Side chains at the interface of a minibinder and a DUF1326 protein

The surface covered on this target, a bacterial DUF1326 domain-containing protein, consists mostly of loops and helices, with nonpolar side chains lying among acidic ones. The binder is a helical miniprotein of 73 residues.

Target sequence: MATTTAPVKSRTQYKIKAHSVEACNCQHGCNCQFDGFPNEGFCEFIIGFLVEDGYVGDVNLRGLQAVIAGKYPNAIHEGNGHIVLFVDEKANQQKVDAFASVLSGQLGGMPWEALAGTIARLEGPLRRPIQIKIDKEHSSVHVDGAVELQLTPLKDPVTGKDKTVQIVYPEGGFFWDAGNIATSEHMHAEHGDFKLEWPAKFAAVAEVNWTNQP

Starting binder sequence: SRDRDLFIKLLREKMKVSSPKTRKILEKILKLVEEGKIDVNNEETVKEQGLPPGDLLMVLHYFRVIAAEVKAQ

Co-folded model of the target and the binder:
């Protein structure tokens, strides 16, 4: 495991800024959205990442598309997670390996350093055609044969018009510091015996920033 | 108290080389130790703090990292 004094050259440096498009099994207003325990007692999710800018060592990751789908039988911190990782098949193997190394927690940095220890089963990286569209609360994630996620905006209950709502974590969130809230119009992931489906639930689009650098 | 003093020393050393997000987590641990709320030799005292789930995951991770380094001394 990482030490407080590891030499810089013994760890590949990384910094990644990405769009995230996510949905989970939680209803809007779930305690987990306010740093509490999930009301349903478990977590199932899809998160798509589109890298805006970033690197792992000498590998440039701009434009990389990746998707994780996950199941935790309890809250995430209690472990026993089952994660399936998809990476866009257009990425060369060096980029796939670089991205996977960050998510493995081996390079340190939050959230992956802590999150990696919660995963009991990891499948992937699986190379698939991926299309992530960033369009605010209309964003979508598609992985051929495996994942479909389509966001739709919250609605004003009087006018029926789209309503913009943000959640902001002033001291920082687990994945993002500020997110635009949406609803999952379609939300399905499937790979082998892994399957989840949670339409009409909490969704969000945000930016994430990951690094192992000071 | 030897273990506590060493834990705090190692924690501060790690803060110097950590990303801003990691430093915030380490600062939370430092506060809990300095206030006497957690025992550096008993991670159950960390779990008893009632931290939000995401905070608990991150705090417990780094608590274990530093505690292992203390034991390695």
């Amino acid at each position: 495991m990482a030490t407080t004094t590891a030499p810089v050259k013994s760890r590949t440096q990384y910094k990644i800024k990405a769009h995230s498009v996510e949905a989970c099994n939680c209803q809007h207003g779930c305690n987990c959205q306010f740093d509490g325990f999930p009301n349903e007692g478990f977590c199932e999710f899809i998160i798509g990442f589109l890298v805006e800018d970033g690197y792992v060592g000498d590998v440039n990751l701009r434009g990389l598309q990746a998707v994780i789908a996950g199941k935790y039988p309890n809250a995430i911190h209690e472990g026993n997670g089952h994660i399936v990782l998809f990476v866009d098949e257009k990425a060369n193997q060096q980029k796939v390996d670089a991205f996977a190394s960050v998510l493995s927690g081996q390079l340190g940095g939050m959230p992956w350093e802590a999150l990696a220890g919660t995963i009991a089963r990891l499948e992937g990286p699986l190379r698939r055609p991926i299309q992530i569209k960033i369009d605010k609360e209309h964003s979508s994630v598609h992985v051929d044969g495996a994942v479909e996620l389509q966001l739709t905006p919250l609605k004003d209950p009087v006018t029926g018009k789209d309503k913009t709502v943000q959640i902001v974590y002033p001291e920082g969130g687990f994945f993002w510091d500020a997110g635009n809230i949406a609803t999952s119009e379609h939300m399905h992931a499937e790979h082998g015996d892994f399957k989840l489906e949670w339409p009409a639930k909490f969704a969000a689009v945000a930016e994430v920033n990951w690094t192992n650098q000071p | 108290s030897r273990d506590r003093d060493l834990f705090i020393k190692l924690l501060r050393e790690k803060m110097k080389v950590s990303s801003p997000k990691t430093r915030k987590i380490l600062e939370k641990i430092l506060k809990l130790v300095e206030e006497g709320k957690i025992d550096v030799n008993n991670e159950e005292t960390v779990k008893e703090q009632g931290l939000p789930p995401g905070d608990l995951l991150m705090v417990l991770h780094y608590f274990r990292v530093i505690a292992a380094e203390v034991k390695a001394q």

Every structure and outcome here is computed, and none is measured in a laboratory. Each variant carries substitutions in the binder and is compared with the parent, the best design up to that point.

What follows from p.Val46Leu with p.Tyr62Leu? Val46 in helix 3 has no lasting target contact, while Tyr62 in helix 4 rests against target Met110 and hydrogen-bonds to target Glu113. The pair is predicted to weaken binding. No reliable bound arrangement emerges, so the loss of tyrosine's contacts is only a plausible cause.

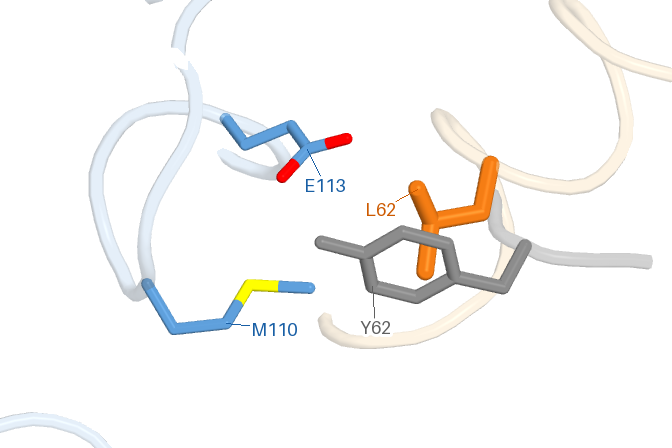
Binder p.Tyr62Leu is shown with the old side chain gray, the new one orange, and target Met110 and Glu113 blue. Each close-up shows one of several predicted models, with close polar atoms joined by dashes; the discussion ignores those that don't recur across predictions.

How do p.Asn42Asp, p.Pro52Asp and p.His61Ser fare together? In the binder's loops, Asn42 lacks a steady partner and Pro52 meets target Asp35; His61 in helix 4 contacts target Ala114 and hydrogen-bonds to target Glu113. Predicted binding hardly changes, and the parent stays. Asp52 only grazes target Asp35, but Ser61 hydrogen-bonds to the target's Ala114 backbone and binder Lys14 forms a salt bridge with target Glu113. Gains may offset losses.

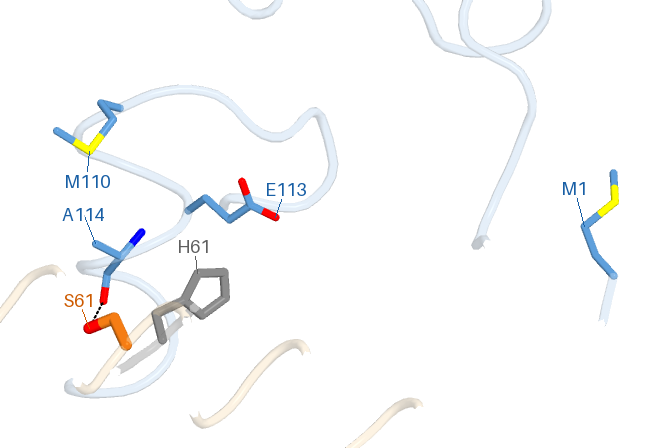
Binder p.His61Ser appears beside target Met110, Glu113 and Ala114.

What about p.Lys14His with p.Leu57Ala? Lys14 in helix 1 makes no steady contact in the parent, whereas Leu57 in helix 4 nestles among target His77, Ala114, Thr118 and Phe174. This variant is predicted to impair binding and cannot be placed confidently. Alanine is probably too short to fill leucine's place, although neither substitution is tested alone.

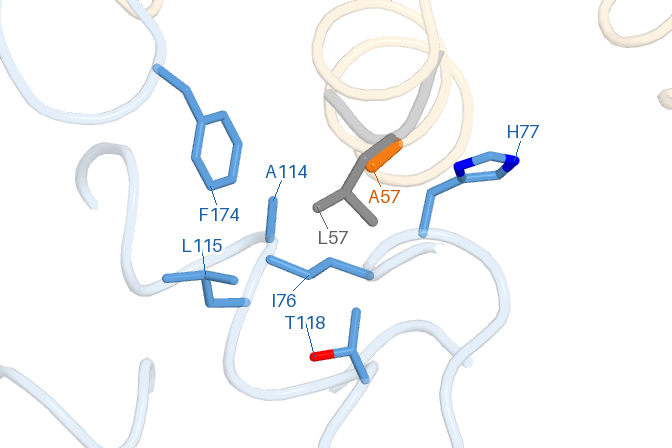
Target His77, Ala114, Thr118 and Phe174 surround binder p.Leu57Ala.

What does p.Met58Gly do to a helix 4 residue lying against target Met110 and Phe174? It is predicted to strengthen binding greatly, and this variant becomes the parent. Gly58 merely brushes target Met110 and Ala114. Since glycine offers less contact and usually destabilizes helices, the gain may reflect relief of crowding among the present neighbors.

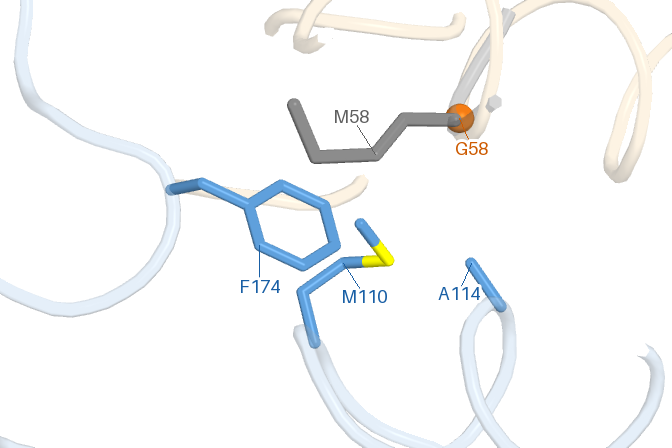
Binder p.Met58Gly is drawn with target Met110, Ala114 and Phe174.

How does this parent respond to p.Arg23Gln, p.Leu57Ile and p.Tyr62Val? Arg23 in helix 2 skims target Pro214, while Leu57 and Tyr62 hold their original contacts. The combination is predicted to diminish binding. Gln23 has no steady partner, Ile57 trades target Thr118 for Ile76, and Val62 loses target Glu113 while scarcely reaching Met110. Valine's short reach may contribute, as may placing two beta-branched residues in a helix.

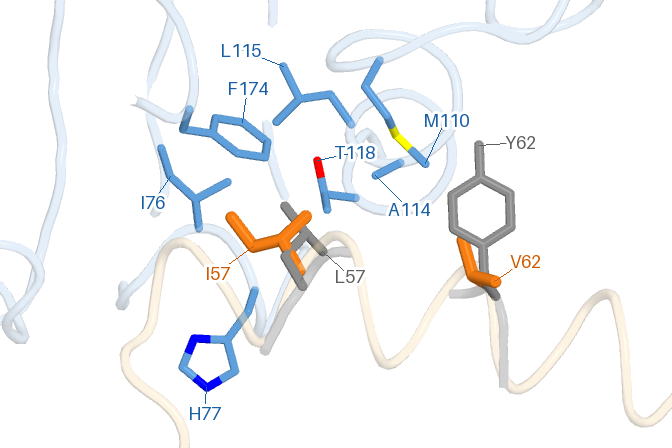
Binder p.Leu57Ile and p.Tyr62Val appear with target Ile76, His77, Met110, Thr118 and Phe174.

What comes of p.Ser19Asp with p.Lys24Arg? Loop residue Ser19 touches target Asn212, and Lys24 in helix 2 hydrogen-bonds to the backbone of target Glu171. The pair is predicted to improve binding, and both substitutions carry forward. Asp19 reaches target Thr211 as well as Asn212, Arg24 only grazes target Glu171 and Gly172, and binder Lys21 gains a salt bridge to target Asp177. The wider loop contact or the bridge could help, but credit cannot be divided.

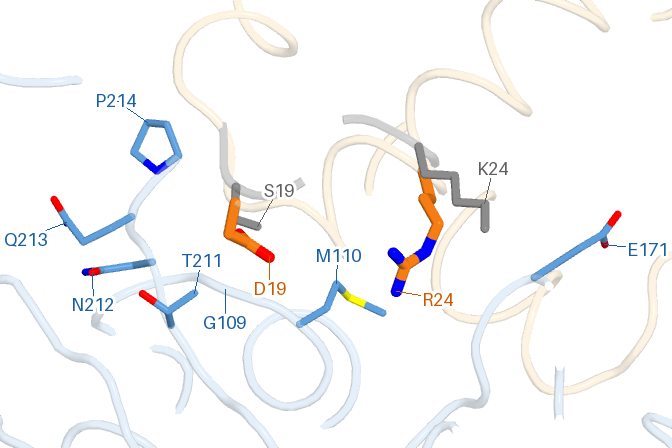
Binder p.Ser19Asp and p.Lys24Arg are shown near target Glu171, Thr211 and Asn212.

What happens with p.Gly58Met, where glycine lightly touches target Met110 and Ala114? Restoring methionine is predicted to weaken binding. Met58 presses against those residues and target Phe174, while binder Lys21 loses its salt bridge. This fits the idea that added bulk here disturbs the surrounding fit.

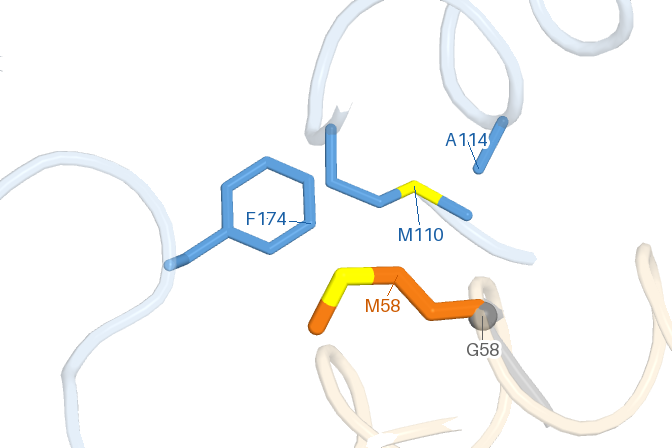
Target Met110, Ala114 and Phe174 accompany binder p.Gly58Met.

What is the effect of p.Lys21Trp, p.Arg23Ile and p.Tyr62Asn? Lys21 in helix 2 contacts target Met110 and Asp177, Arg23 skims target Pro214, and Tyr62 engages target Met110 and Glu113. Together they are predicted to impair binding severely, leaving no trustworthy model of the complex. Bulky tryptophan and small, polar asparagine might both spoil the fit around target Met110.

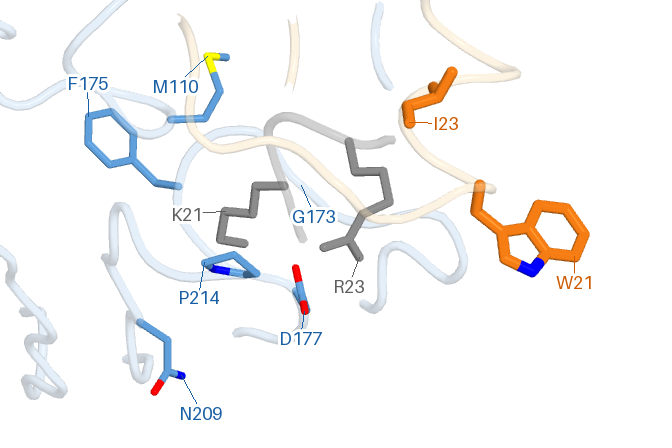
Binder p.Lys21Trp and p.Arg23Ile are overlaid on the parent's pose near target Met110, Asp177 and Pro214.

Does p.Lys21Gln alone matter, given lysine's contact with target Met110 and bridge to Asp177? Binding is expected to stay about level, so the parent is retained. Gln21 still meets target Met110 and hydrogen-bonds to the target's Phe174 backbone, while binder Asp55 approaches the like-charged target Asp35. The salt bridge thus seems dispensable when another long, polar side chain stands in.

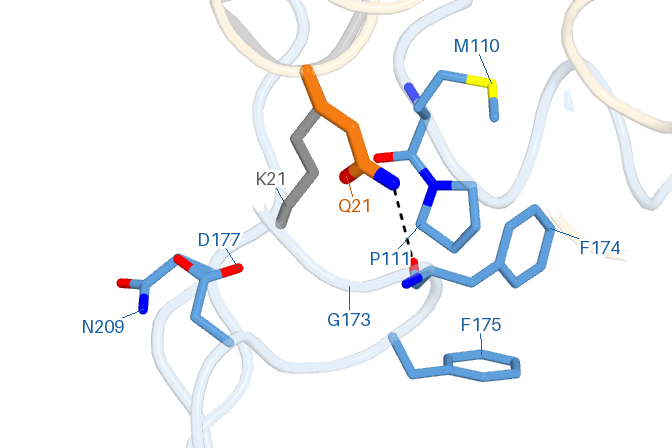
Binder p.Lys21Gln is drawn beside target Met110, Phe174 and Asp177.

Where do p.Thr22Val, p.Glu69His and p.Gln73Thr lead? Thr22 in helix 2 brushes target Gly109 and Met110, Glu69 in helix 4 grazes target Thr4, and terminal Gln73 has no steady partner. The set is predicted to diminish binding. Val22 keeps its light contacts, His69 and Thr73 hold none, and binder Lys21 exchanges its bridge for a hydrogen bond to the target's Asn209 backbone. These shifts do not clearly explain the decline.

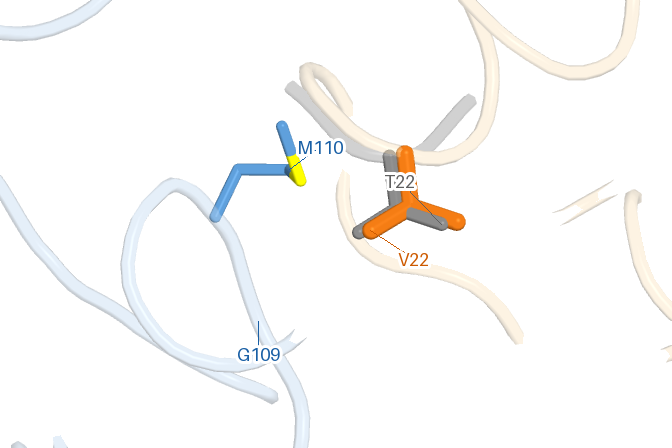
Binder p.Thr22Val appears with target Gly109 and Met110.

How do p.Glu13Ile, p.Asp19Ala and p.Gln73Tyr compare with the parent? Asp19 lies against target Thr211 and Asn212; Glu13 in helix 1 and Gln73 lack lasting contacts. They are predicted to weaken binding. Ala19 keeps both partners and the other two positions remain unengaged, but binder Lys21 loses its bridge. Aspartate may help organize the loop, though its role is not isolated.

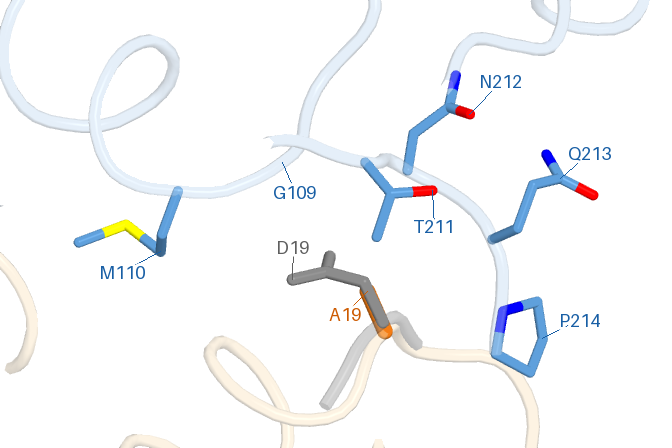
Binder p.Asp19Ala is shown beside target Thr211 and Asn212.

What results from p.Ile25Val, p.Gly58Met and p.Tyr62Met? Ile25 in helix 2 grazes target Met110, Gly58 brushes target Met110 and Ala114, and Tyr62 engages target Met110 and Glu113. The trio is predicted to boost binding and becomes the parent. Val25 remains a light contact, Met58 covers target Met110, Ala114 and Phe174, and Met62 meets target Met110, although tyrosine's hydrogen bond and the binder's Lys21 bridge disappear. Because p.Gly58Met alone is unfavorable, smaller Val25, flexible Met62 or both probably make room for it.

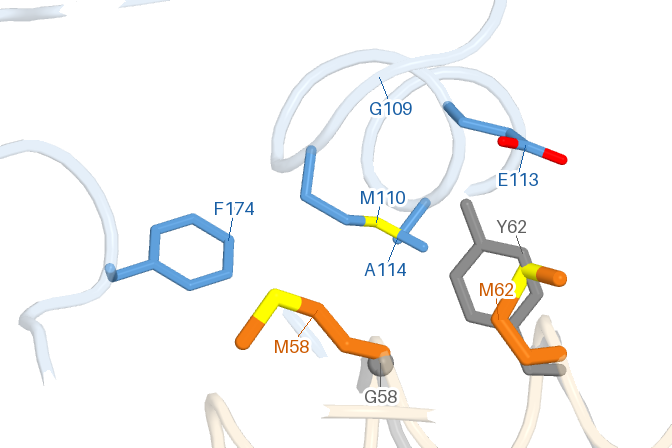
Binder p.Gly58Met and p.Tyr62Met appear with target Met110, Glu113, Ala114 and Phe174.

What does p.His61Tyr change, where histidine touches target Ala114 and hydrogen-bonds to target Glu113? Predicted binding is much the same, and histidine stays. Tyr61 hydrogen-bonds to the target's His77 backbone and contacts its Ala114, Gly117 and Thr118. Binder Lys14 picks up target Glu113 while binder Leu57 loses target Thr118, suggesting a roughly even exchange.

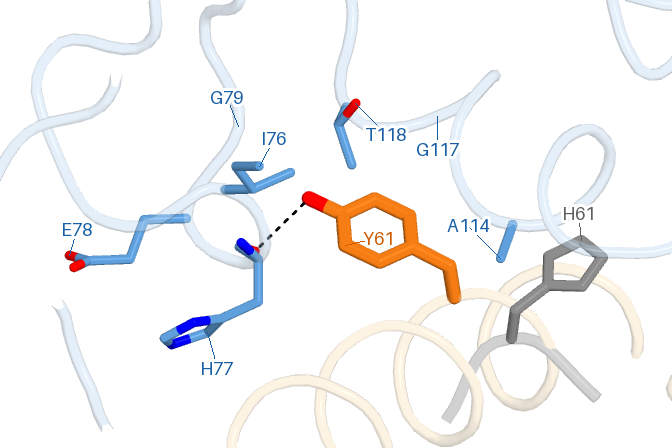
Binder p.His61Tyr is drawn with target His77, Ala114, Gly117 and Thr118.

And if p.His61Phe replaces that same histidine beside target Glu113 and Ala114? This substitution is predicted to impair binding. Phe61 lies against target Met110, Glu113 and Ala114 without a hydrogen bond. Histidine, serine and tyrosine each make one, so this position appears to favor a polar group.

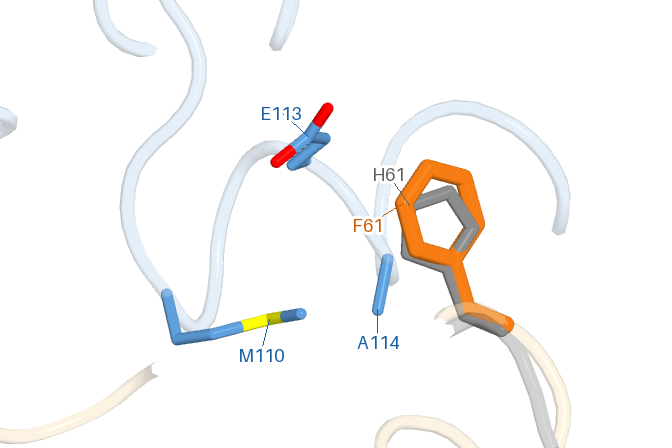
Target Met110, Glu113 and Ala114 flank binder p.His61Phe.

How does p.Leu11Thr fare with p.Leu56Tyr? Leu11 in helix 1 has no steady target partner, and Leu56 in helix 4 skims target His77. The pair leaves predicted binding essentially unchanged and is not kept. Tyr56 meets target His77 more fully, but that contact apparently adds little.

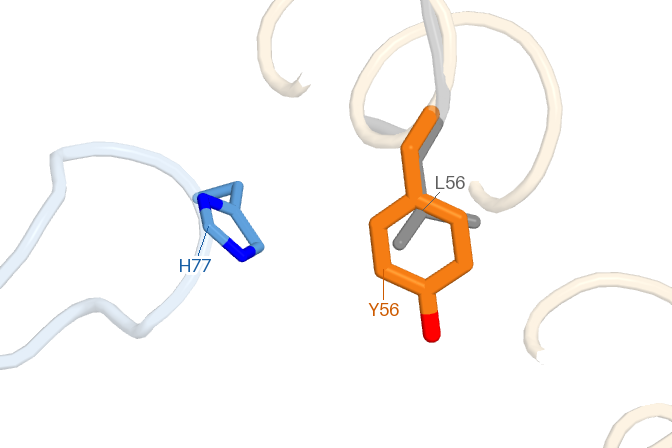
Binder p.Leu56Tyr is shown with target His77.

What do p.Arg4Asn, p.Leu51Lys and p.Met62Leu bring? Arg4 in helix 1 and loop residue Leu51 lack steady contacts, while Met62 rests on target Met110. This variant is predicted to diminish binding. Leu62 retains that partner, Lys51 grazes target Phe37, binder Pro53 trades target Gly36 for Ala75, and binder Arg24 bridges to target Asp177. Branched leucine may adapt less well than methionine, or the other substitutions may unsettle the fold.

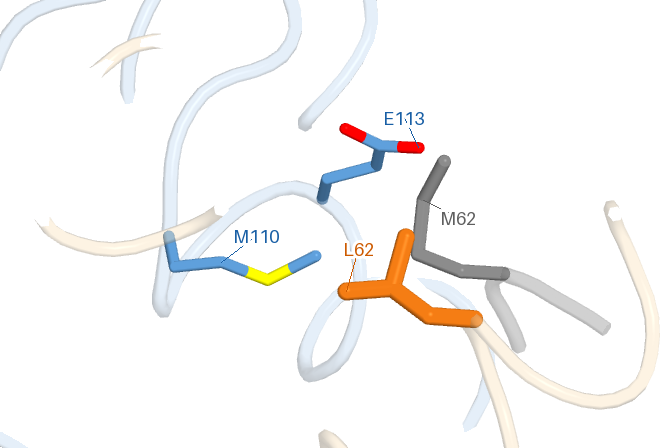
Binder p.Met62Leu appears beside target Met110 and Glu113.

The best design overall carries p.Ser19Asp, p.Lys24Arg, p.Ile25Val and p.Tyr62Met, with position 58 back at methionine. Its interface is modelled confidently, and the combination is predicted to strengthen binding greatly over the start.

Final binder sequence: SRDRDLFIKLLREKMKVSDPKTRRVLEKILKLVEEGKIDVNNEETVKEQGLPPGDLLMVLHMFRVIAAEVKAQ

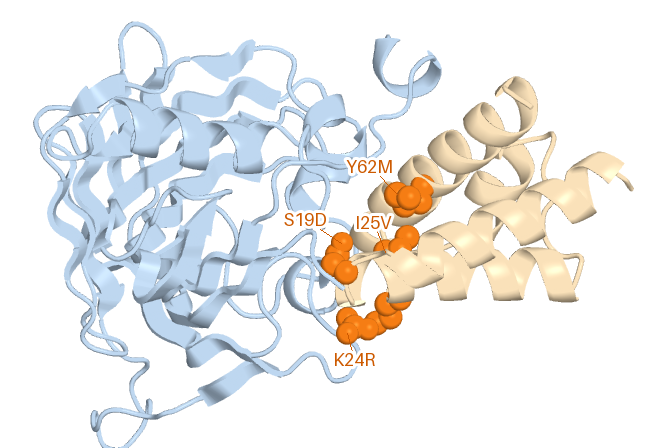
The whole final complex shows the target in pale blue, the binder in pale orange, and side chains differing from the start as orange spheres.

For this target, the predictions favor a nonpolar center on the binder: Leu57 among target His77, Ala114, Thr118 and Phe174, with flexible Met58 and Met62 around target Met110. Size at binder position 58 is best chosen with its neighbors, since glycine is preferred alongside Ile25 and Tyr62, whereas methionine works with Val25 and Met62.

Around that center, they favor a hydrogen-bonding side chain at binder position 61, a long polar one at 21, and Asp19, introduced with Arg24, against target Thr211 and Asn212. Binder Pro52 and Pro53 cover the target loop from Asp35 to Phe37. The predictions disfavor phenylalanine at binder position 61 and, less certainly because other substitutions accompany them, alanine or isoleucine at 57, tryptophan at 21, and leucine, valine or asparagine at 62.